User: Here are two sequences, a target and a small two-helix binder made for it.
Target, a peptidyl-tRNA hydrolase from a bilaterian animal: MLDTGSLTSMAIGAGIGLIIGWITRSRLYRNVGNVSAFRTATGSSDGFFKGPKEEHKLVLVVRNDLKMSKGKIAAQCSHAAVACVAQMQISDPETLKRWLDLGQAKVVVKINDEESMLAVEKKARSLGLNTKIIRDAGRTQVAPSTRTVLGVGPAPVSVLDEVTGHLKLM
Starting binder: HHEGGEGEEEEEEEEEERSRRRNPKIIAYVDEALRQFLNLTKQGKVEEAWANHPAHLEELEQVPDDQ

Modelled complex:
Amino acid sequence: MLDTGSLTSMAIGAGIGLIIGWITRSRLYRNVGNVSAFRTATGSSDGFFKGPKEEHKLVLVVRNDLKMSKGKIAAQCSHAAVACVAQMQISDPETLKRWLDLGQAKVVVKINDEESMLAVEKKARSLGLNTKIIRDAGRTQVAPSTRTVLGVGPAPVSVLDEVTGHLKLM
Amino acid sequence: HHEGGEGEEEEEEEEEERSRRRNPKIIAYVDEALRQFLNLTKQGKVEEAWANHPAHLEELEQVPDDQ
Repeated sequence: MLDTGSLTSMAIGAGIGLIIGWITRSRLYRNVGNVSAFRTATGSSDGFFKGPKEEHKLVLVVRNDLKMSKGKIAAQCSHAAVACVAQMQISDPETLKRWLDLGQAKVVVKINDEESMLAVEKKARSLGLNTKIIRDAGRTQVAPSTRTVLGVGPAPVSVLDEVTGHLKLM
Repeated sequence: HHEGGEGEEEEEEEEEERSRRRNPKIIAYVDEALRQFLNLTKQGKVEEAWANHPAHLEELEQVPDDQ
């Protein structure tokens, strides 16, 4: 029963990704008999400065004001996650691969209106982050083309926290 | 929201952790959907991955809350 408080994204809010990043960095950093600690991690040298084991996550921003059922939320989040991965396979496959290798961490956060969601997307794009907004087809529960979930990333936690770190966990 | 300031009481700690993870079920469904999609794309079956993705999610949307 380790990391109970450290790994619960809810209790730390914006800091959960940072905690995962620090844990990974600590294990890598501590291990050196050789001056080239950043070179000893062969194939990870650029990741050493960016943290090759620096935590990455995918953030799923859910419109809580829509009052979607849990099944609907799960489905819409799944659409967003898959779409973000598909986009990243083309636009930035190296960052995608790091996120995959590091365990594919995901964080679900809530937001209460469309304008706030659009502002988050705009900020994310201004930082070069991958984004995708899922629009519901209108078959159930919400009007057609309703923006239901915004996916941001996958990307390093530090960059994502600049955009979504103020949002509460869902 | 209970931050769980108590120490290492085994049973109480698990309940607080569960409470702090309000929607672990959503994450689990996303994990599974993504796992299935990635498995097919690793096999080079990208078009099949897209074809299979929406169908099972439509069934999931019909599942009522656990009221």
What does the site look like?

Reply: It is mostly a helical surface on the target, running from Lys70 to Gln89. Small and greasy residues (Ala74, Ala75, Cys77, Ala81, Val82, Val85) line it, with polar Ser78 and His79 among them. Lys70, Lys72 and Lys106 add positive charge, and Leu60, Val108 and Met170 lie at the edges. The structures here are computer models, and whether a swap strengthens, weakens or preserves binding is likewise computed, not measured.

User: Start with helix 1 of the binder. Is complex formation favoured by glutamate 17 to glutamine, leucine 34 to alanine and phenylalanine 37 to tyrosine together?

Reply: Disfavoured, by a large predicted margin, so the starting binder stays the current lead. Its Leu34 packs against the target's Ala81, Val82 and Val85, and its Phe37 against Val82 and Ala86, while Glu17 has no steady contact. The mutant has no reliable modelled placement on the target. Lost greasy bulk at 34 and an added polar hydroxyl at 37 may both hurt, but the swaps can't be separated.

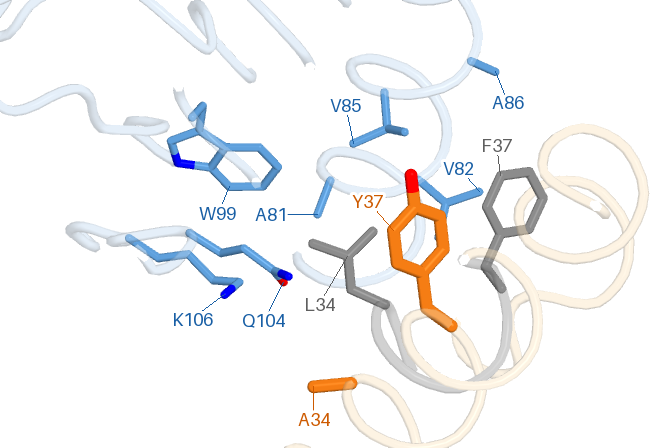
Leucine 34 to alanine and phenylalanine 37 to tyrosine near target residues Ala81, Val82, Val85 and Ala86, with old side chains gray, new ones orange and the target's blue. The close-ups each come from a single predicted structure, whose polar contacts are dashed; the description keeps to bonds found in a majority of the models.

User: What is the net effect on binding when the current lead takes serine 19 to alanine in helix 1 and histidine 56 to tyrosine in helix 2?

Reply: A net gain in predicted binding, and this mutant becomes the current lead. The contacts don't explain it. Ala19 only grazes the target's Leu169, and Tyr56, like the histidine before it, has no steady contact. The pose shifts, and two hydrogen bonds even disappear: binder His53 to target His79, and binder Glu61 to target Gln76.

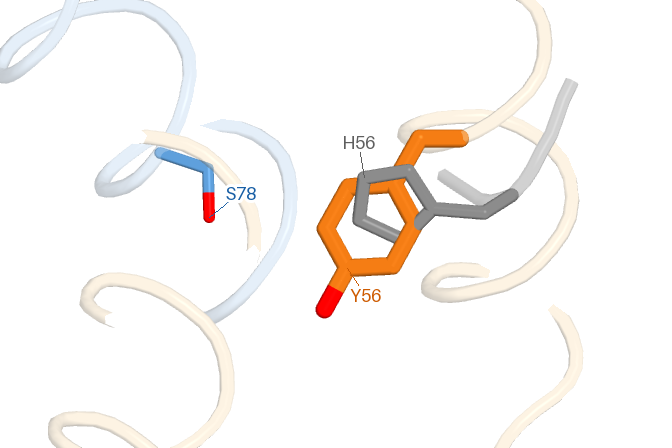
Histidine 56 to tyrosine, with target residue Ser78.

User: What would you expect if threonine 41 to glycine, late in helix 1, and leucine 57 to arginine, in helix 2, were applied to that lead and tested?

Reply: Expect much weaker binding, on the prediction; the lead stays. Leu57 packs on the target's Ala75, Ser78 and His79, and Arg57 keeps none of that. Nearby, binder Leu60 loses Ala74 and Ala75, and Glu61 loses its salt bridge with Lys72. A likely reason is that a charged side chain suits this greasy patch poorly, though glycine 41 may also loosen the helix.

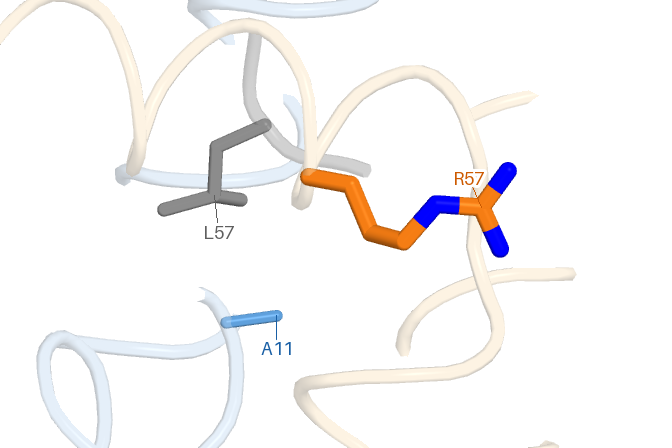
Leucine 57 to arginine, with target residue Ala11.

User: Is complex formation favoured by threonine 41 to valine alone?

Reply: Disfavoured, the model predicts, and the lead is unchanged. Thr41 has no steady contact; Val41 just brushes the target's Val85, Gln89 and Leu100. As the pose shifts, binder Ile26 and Tyr29 reach Lys70, but Val30 gives up Leu60, Ser78 and Lys106. Perhaps the light new touches don't repay what Val30 loses.

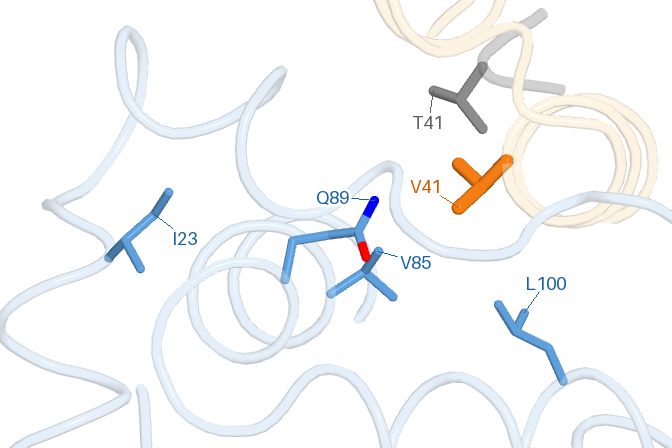
Threonine 41 to valine, with target residues Ile23, Val85, Gln89 and Leu100.

User: What is the net effect of threonine 41 to leucine plus glutamate 58 to tryptophan, the latter in helix 2?

Reply: A large net loss in predicted binding, so the lead stays. Leu41 also only brushes Val85, Gln89 and Leu100. Trp58 gains packing on the target's His79 and Val82 but gives up Glu58's salt bridge with Arg139. Meanwhile binder Leu34 loses Ala81 and Val82, and Val30 loses Leu60. Fitting in the bulky tryptophan may disturb the helix 1 packing, though leucine 41 could share the blame.

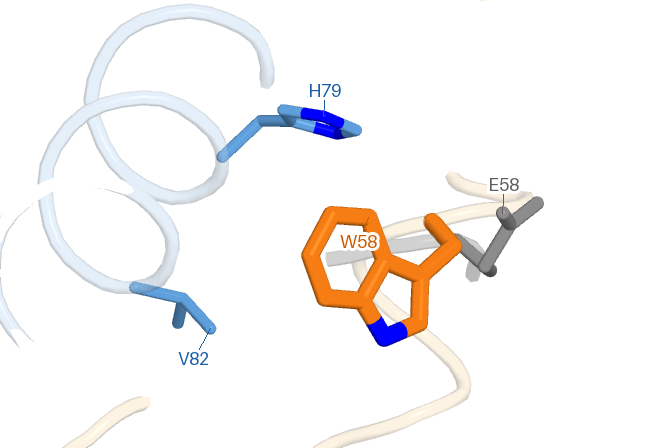
Glutamate 58 to tryptophan, with target residues His79 and Val82.

User: What would you expect from alanine 19 back to serine, glycine 44 to leucine in the loop, and glutamate 61 to valine in helix 2?

Reply: Expect weaker binding, the prediction says; the lead holds. Ser19 loses the faint touch on Leu169, and position 44 has no steady contact either way. Glu61 packs on the target's Lys72 and Ala75 and forms a salt bridge with Lys72, despite sitting near like-charged Asp136. Val61 merely grazes Arg139. Valine has no charge to offer Lys72, which is a plausible part of the loss.

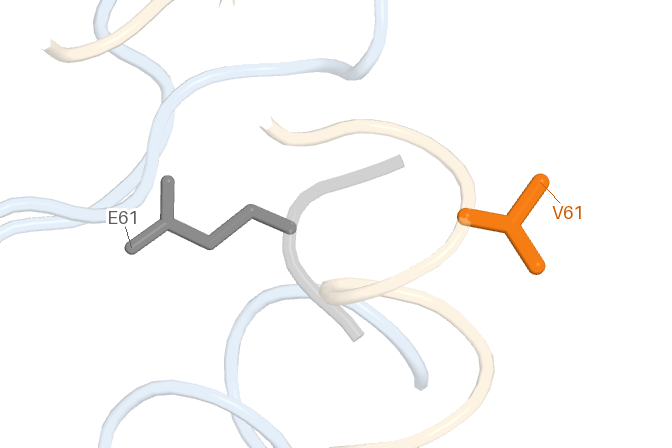
Glutamate 61 to valine, with no target residue close enough to be drawn.

User: Is complex formation favoured by arginine 22 to methionine and aspartate 31 to asparagine, both in helix 1, with proline 64 to valine near the end of helix 2?

Reply: Favoured, according to the prediction, and this mutant becomes the current lead. Met22 keeps a light touch on the target's Met170. Asn31 replaces a salt bridge with Lys106 by a hydrogen bond to it. Val64 packs on Lys70 and Gly71, where Pro64 had no steady contact. That new greasy contact may help, but the three swaps came together and none can claim the gain.

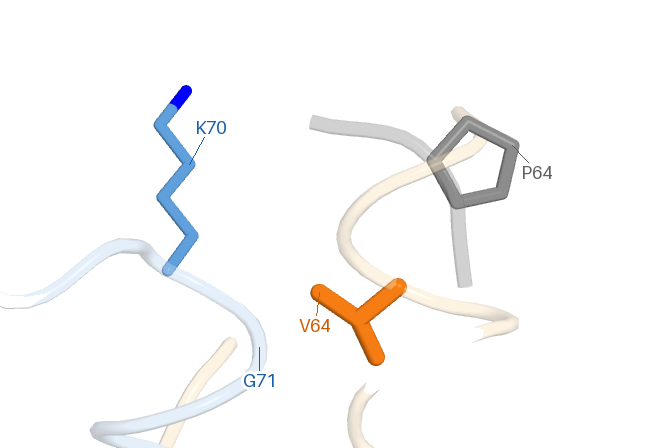
Proline 64 to valine, with target residues Lys70 and Gly71.

User: What is the net effect on this new lead of valine 30 to isoleucine in helix 1, with valine 46 to isoleucine and glutamate 59 to tyrosine in helix 2?

Reply: A net loss in predicted binding, so the lead stays. Ile30 keeps the target's Leu60, Cys77 and Lys106 but drops Ser78, and binder Ile26 drops Val108. Positions 46 and 59 have no steady contact before or after. The extra bulk at 30 may fit less well, but the trio can't be untangled.

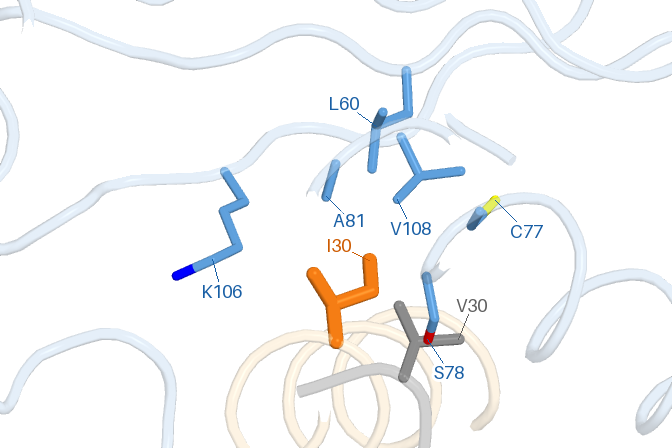
Valine 30 to isoleucine, with target residues Leu60, Cys77, Ser78, Ala81, Lys106 and Val108.

User: What would you expect from asparagine 31 back to aspartate, with glutamate 47 and glutamate 61 both to aspartate?

Reply: Expect much weaker binding, as modelled; the lead stays. Asp31 regains its salt bridge with the target's Lys106, and Asp47 just grazes Leu2. Asp61, however, loses Glu61's packing on Gly71 and Lys72 and its salt bridge with Lys72. Aspartate carries the same charge on a shorter side chain, so reach may be the trouble at 61.

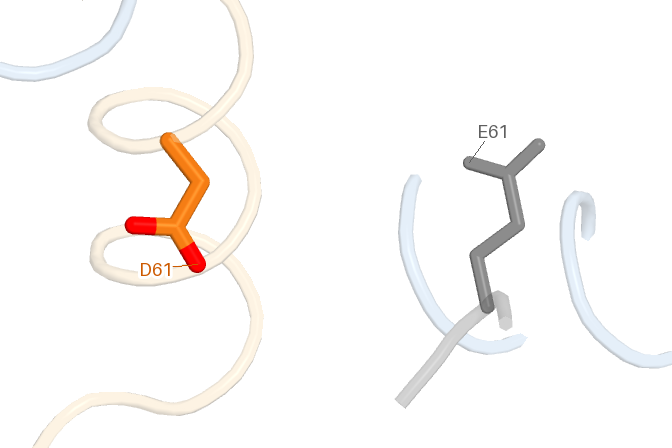
Glutamate 61 to aspartate, with no target residue close enough to be drawn.

User: Is complex formation favoured by glutamine 67 to aspartate, at the binder's very last residue?

Reply: Disfavoured, with a large predicted drop, and the lead is kept. Neither side chain has a steady contact. The pose shifts and binder Glu58 loses its salt bridge with Arg139, but the contacts don't account for so big a fall.

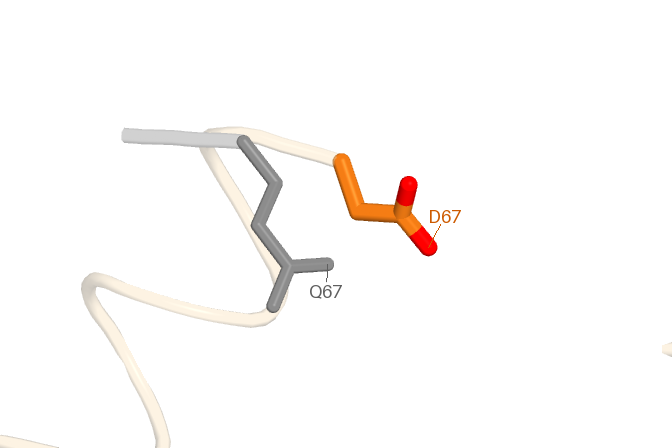
Glutamine 67 to aspartate, with no target residue close enough to be drawn.

User: What is the net effect of asparagine 31 to lysine and leucine 57 to lysine?

Reply: A large net loss in predicted binding; the lead stays. Asn31 hydrogen-bonds to the target's Lys106, and Leu57 packs on Ala75, Ser78 and His79. The mutant has no trustworthy modelled pose. Charge is the likely problem: Lys31 would face a like-charged lysine, and Lys57 would replace a greasy contact.

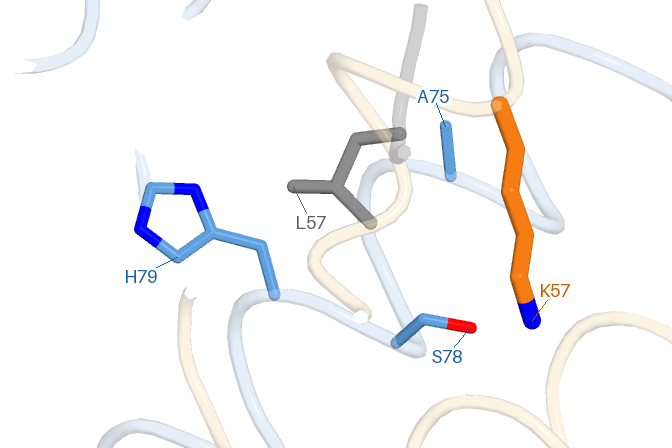
Leucine 57 to lysine, with target residues Ala75, Ser78 and His79.

User: What would you expect from asparagine 31 to glycine, leucine 38 to glutamine and leucine 60 to isoleucine?

Reply: Expect roughly unchanged binding, by the prediction, and the lead is kept without these swaps. Gly31 barely reaches Lys106, Gln38 packs on Val85, and Ile60 still packs on Ala74, as Leu60 does. Binder Met22 gains Met170, while Ile26 loses Val108 and Tyr29 loses Ala74. Small gains and losses may simply cancel.

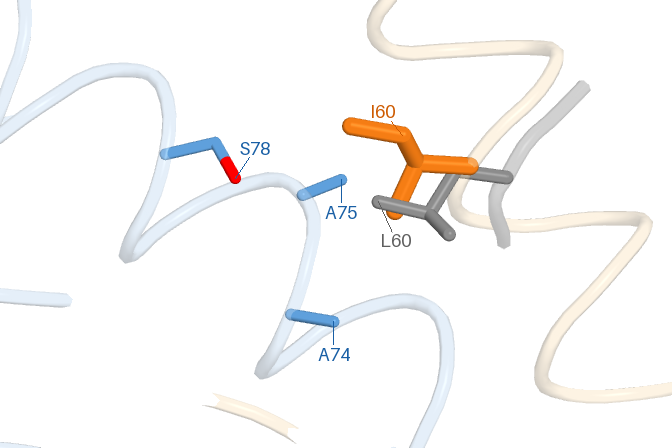
Leucine 60 to isoleucine, with target residues Ala74, Ala75 and Ser78.

User: Is complex formation favoured by valine 46 to isoleucine on its own, early in helix 2?

Reply: Neither; predicted formation is about the same, and the lead is kept. Both side chains lack a steady contact, which fits a neutral result. The shifted pose does lose binder Glu58's salt bridge with Arg139.

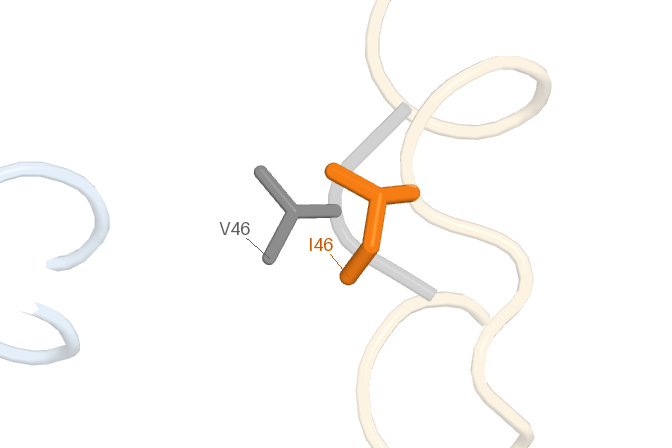
Valine 46 to isoleucine, with no target residue close enough to be drawn.

User: What is the net effect of aspartate 65 to proline, near the end of helix 2?

Reply: A large net loss in predicted binding, so the lead stays. Asp65 hydrogen-bonds to the target's Ser69 and to the backbone of Gly71; Pro65 has no steady contact. Proline's side chain has no polar group to replace those bonds, which probably matters, since this swap was made alone.

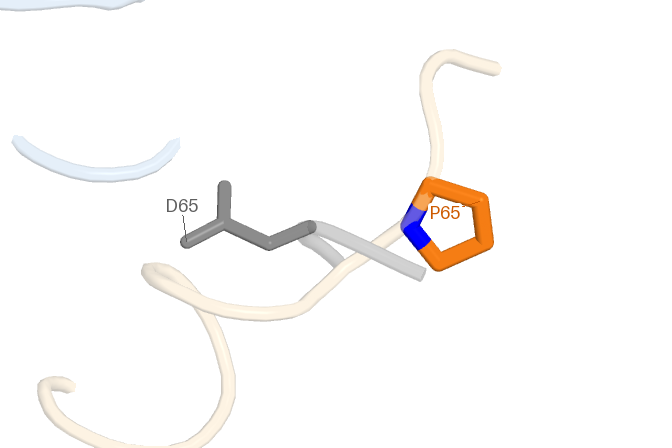
Aspartate 65 to proline, with no target residue close enough to be drawn.

User: What would you expect from phenylalanine 37 to leucine, with leucine 57 and glutamate 61 both to lysine?

Reply: Expect much weaker binding, the model suggests; the lead stays. Phe37 packs on the target's Val82, Leu57 on Ala75, Ser78 and His79, and Glu61 pairs with Lys72. No dependable pose remains. Lys61 would set positive charge against positive Lys72, a likely contributor alongside the other two swaps.

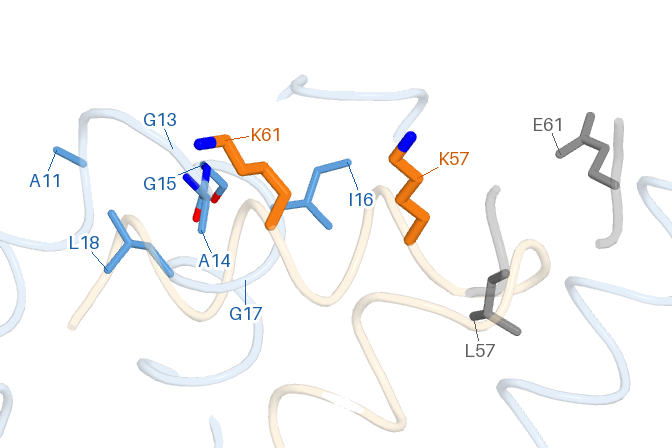
Leucine 57 and glutamate 61 to lysine, with the target's Ala11 and Gly13 to Leu18.

User: Is complex formation favoured by glutamate 47 to glutamine, in helix 2?

Reply: Disfavoured, on the prediction, and the lead is unchanged. Position 47 has no steady contact before or after. Binder Arg21 even gains Leu169 and Phe37 gains Ala86, so the contacts leave this loss unexplained.

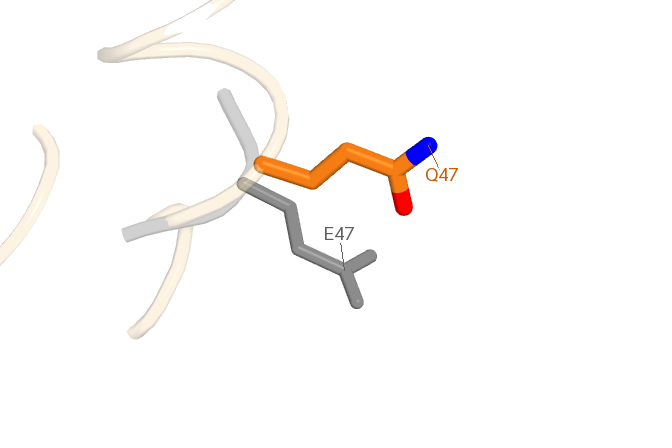
Glutamate 47 to glutamine, with no target residue close enough to be drawn.

User: What is the net effect of proline 54 to phenylalanine, in helix 2?

Reply: A large net gain in predicted binding, and this mutant becomes the current lead. Pro54 has no steady contact, whereas Phe54 packs on the target's His79, a plausible aromatic pairing. With the shifted pose, binder Asn23 hydrogen-bonds to the backbone of Met170, Phe37 gains Ala86, and Thr41 hydrogen-bonds to Gln89. Glu58's salt bridge with Arg139 is lost.

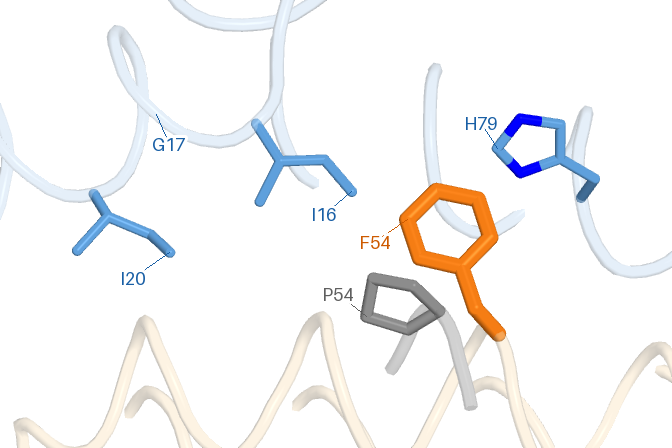
Proline 54 to phenylalanine, with target residues Ile16, Gly17, Ile20 and His79.

User: Which design is best overall?

Reply: That last mutant, predicted to bind far better than the start. It carries alanine 19, methionine 22, asparagine 31, phenylalanine 54, tyrosine 56 and valine 64.
Final binder: HHEGGEGEEEEEEEEEERARRMNPKIIAYVNEALRQFLNLTKQGKVEEAWANHFAYLEELEQVVDDQ

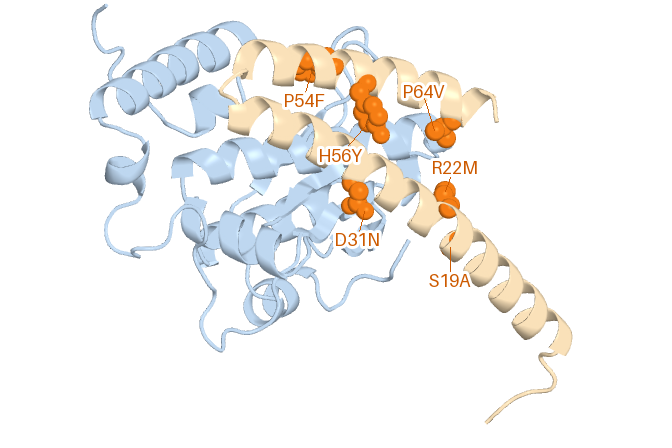
The whole final complex, target pale blue and binder pale orange, with the side chains that differ from the start as orange spheres.

User: So what does this target want from a binder?

Reply: The predictions favor a greasy core on helix 1: Val30, Leu34 and Phe37 against the target's Cys77, Ala81, Val82 and Ala86. Every mutant that altered one of these scored worse, though always with other swaps alongside. On helix 2, they favor greasy Leu57 over Ala75, Ser78 and His79. Arginine or lysine there always went with a large loss, again in company.

Around that core, polar groups need to match. Glu61 suits Lys72 in both charge and length; valine, aspartate and lysine all appeared in losing mutants, never alone. Asp65 has the clearest case for hydrogen bonding, since proline alone was costly. Phe54 is the best-supported addition, also tested alone, while Val64's contact with Lys70 and Gly71 is promising but not isolated.

Some positions look more forgiving. Isoleucine 46 is neutral alone, and glycine 31, glutamine 38 and isoleucine 60 are neutral as a set. Glu58's salt bridge seems dispensable, as the best design lacks it.

Avoid positive charge at 57 and 61, and be wary of lysine at 31, facing Lys106. Keep Thr41: valine alone was worse, and glycine and leucine appeared in poor mutants. Keep Glu47 and Gln67 too, even though their contacts don't show why.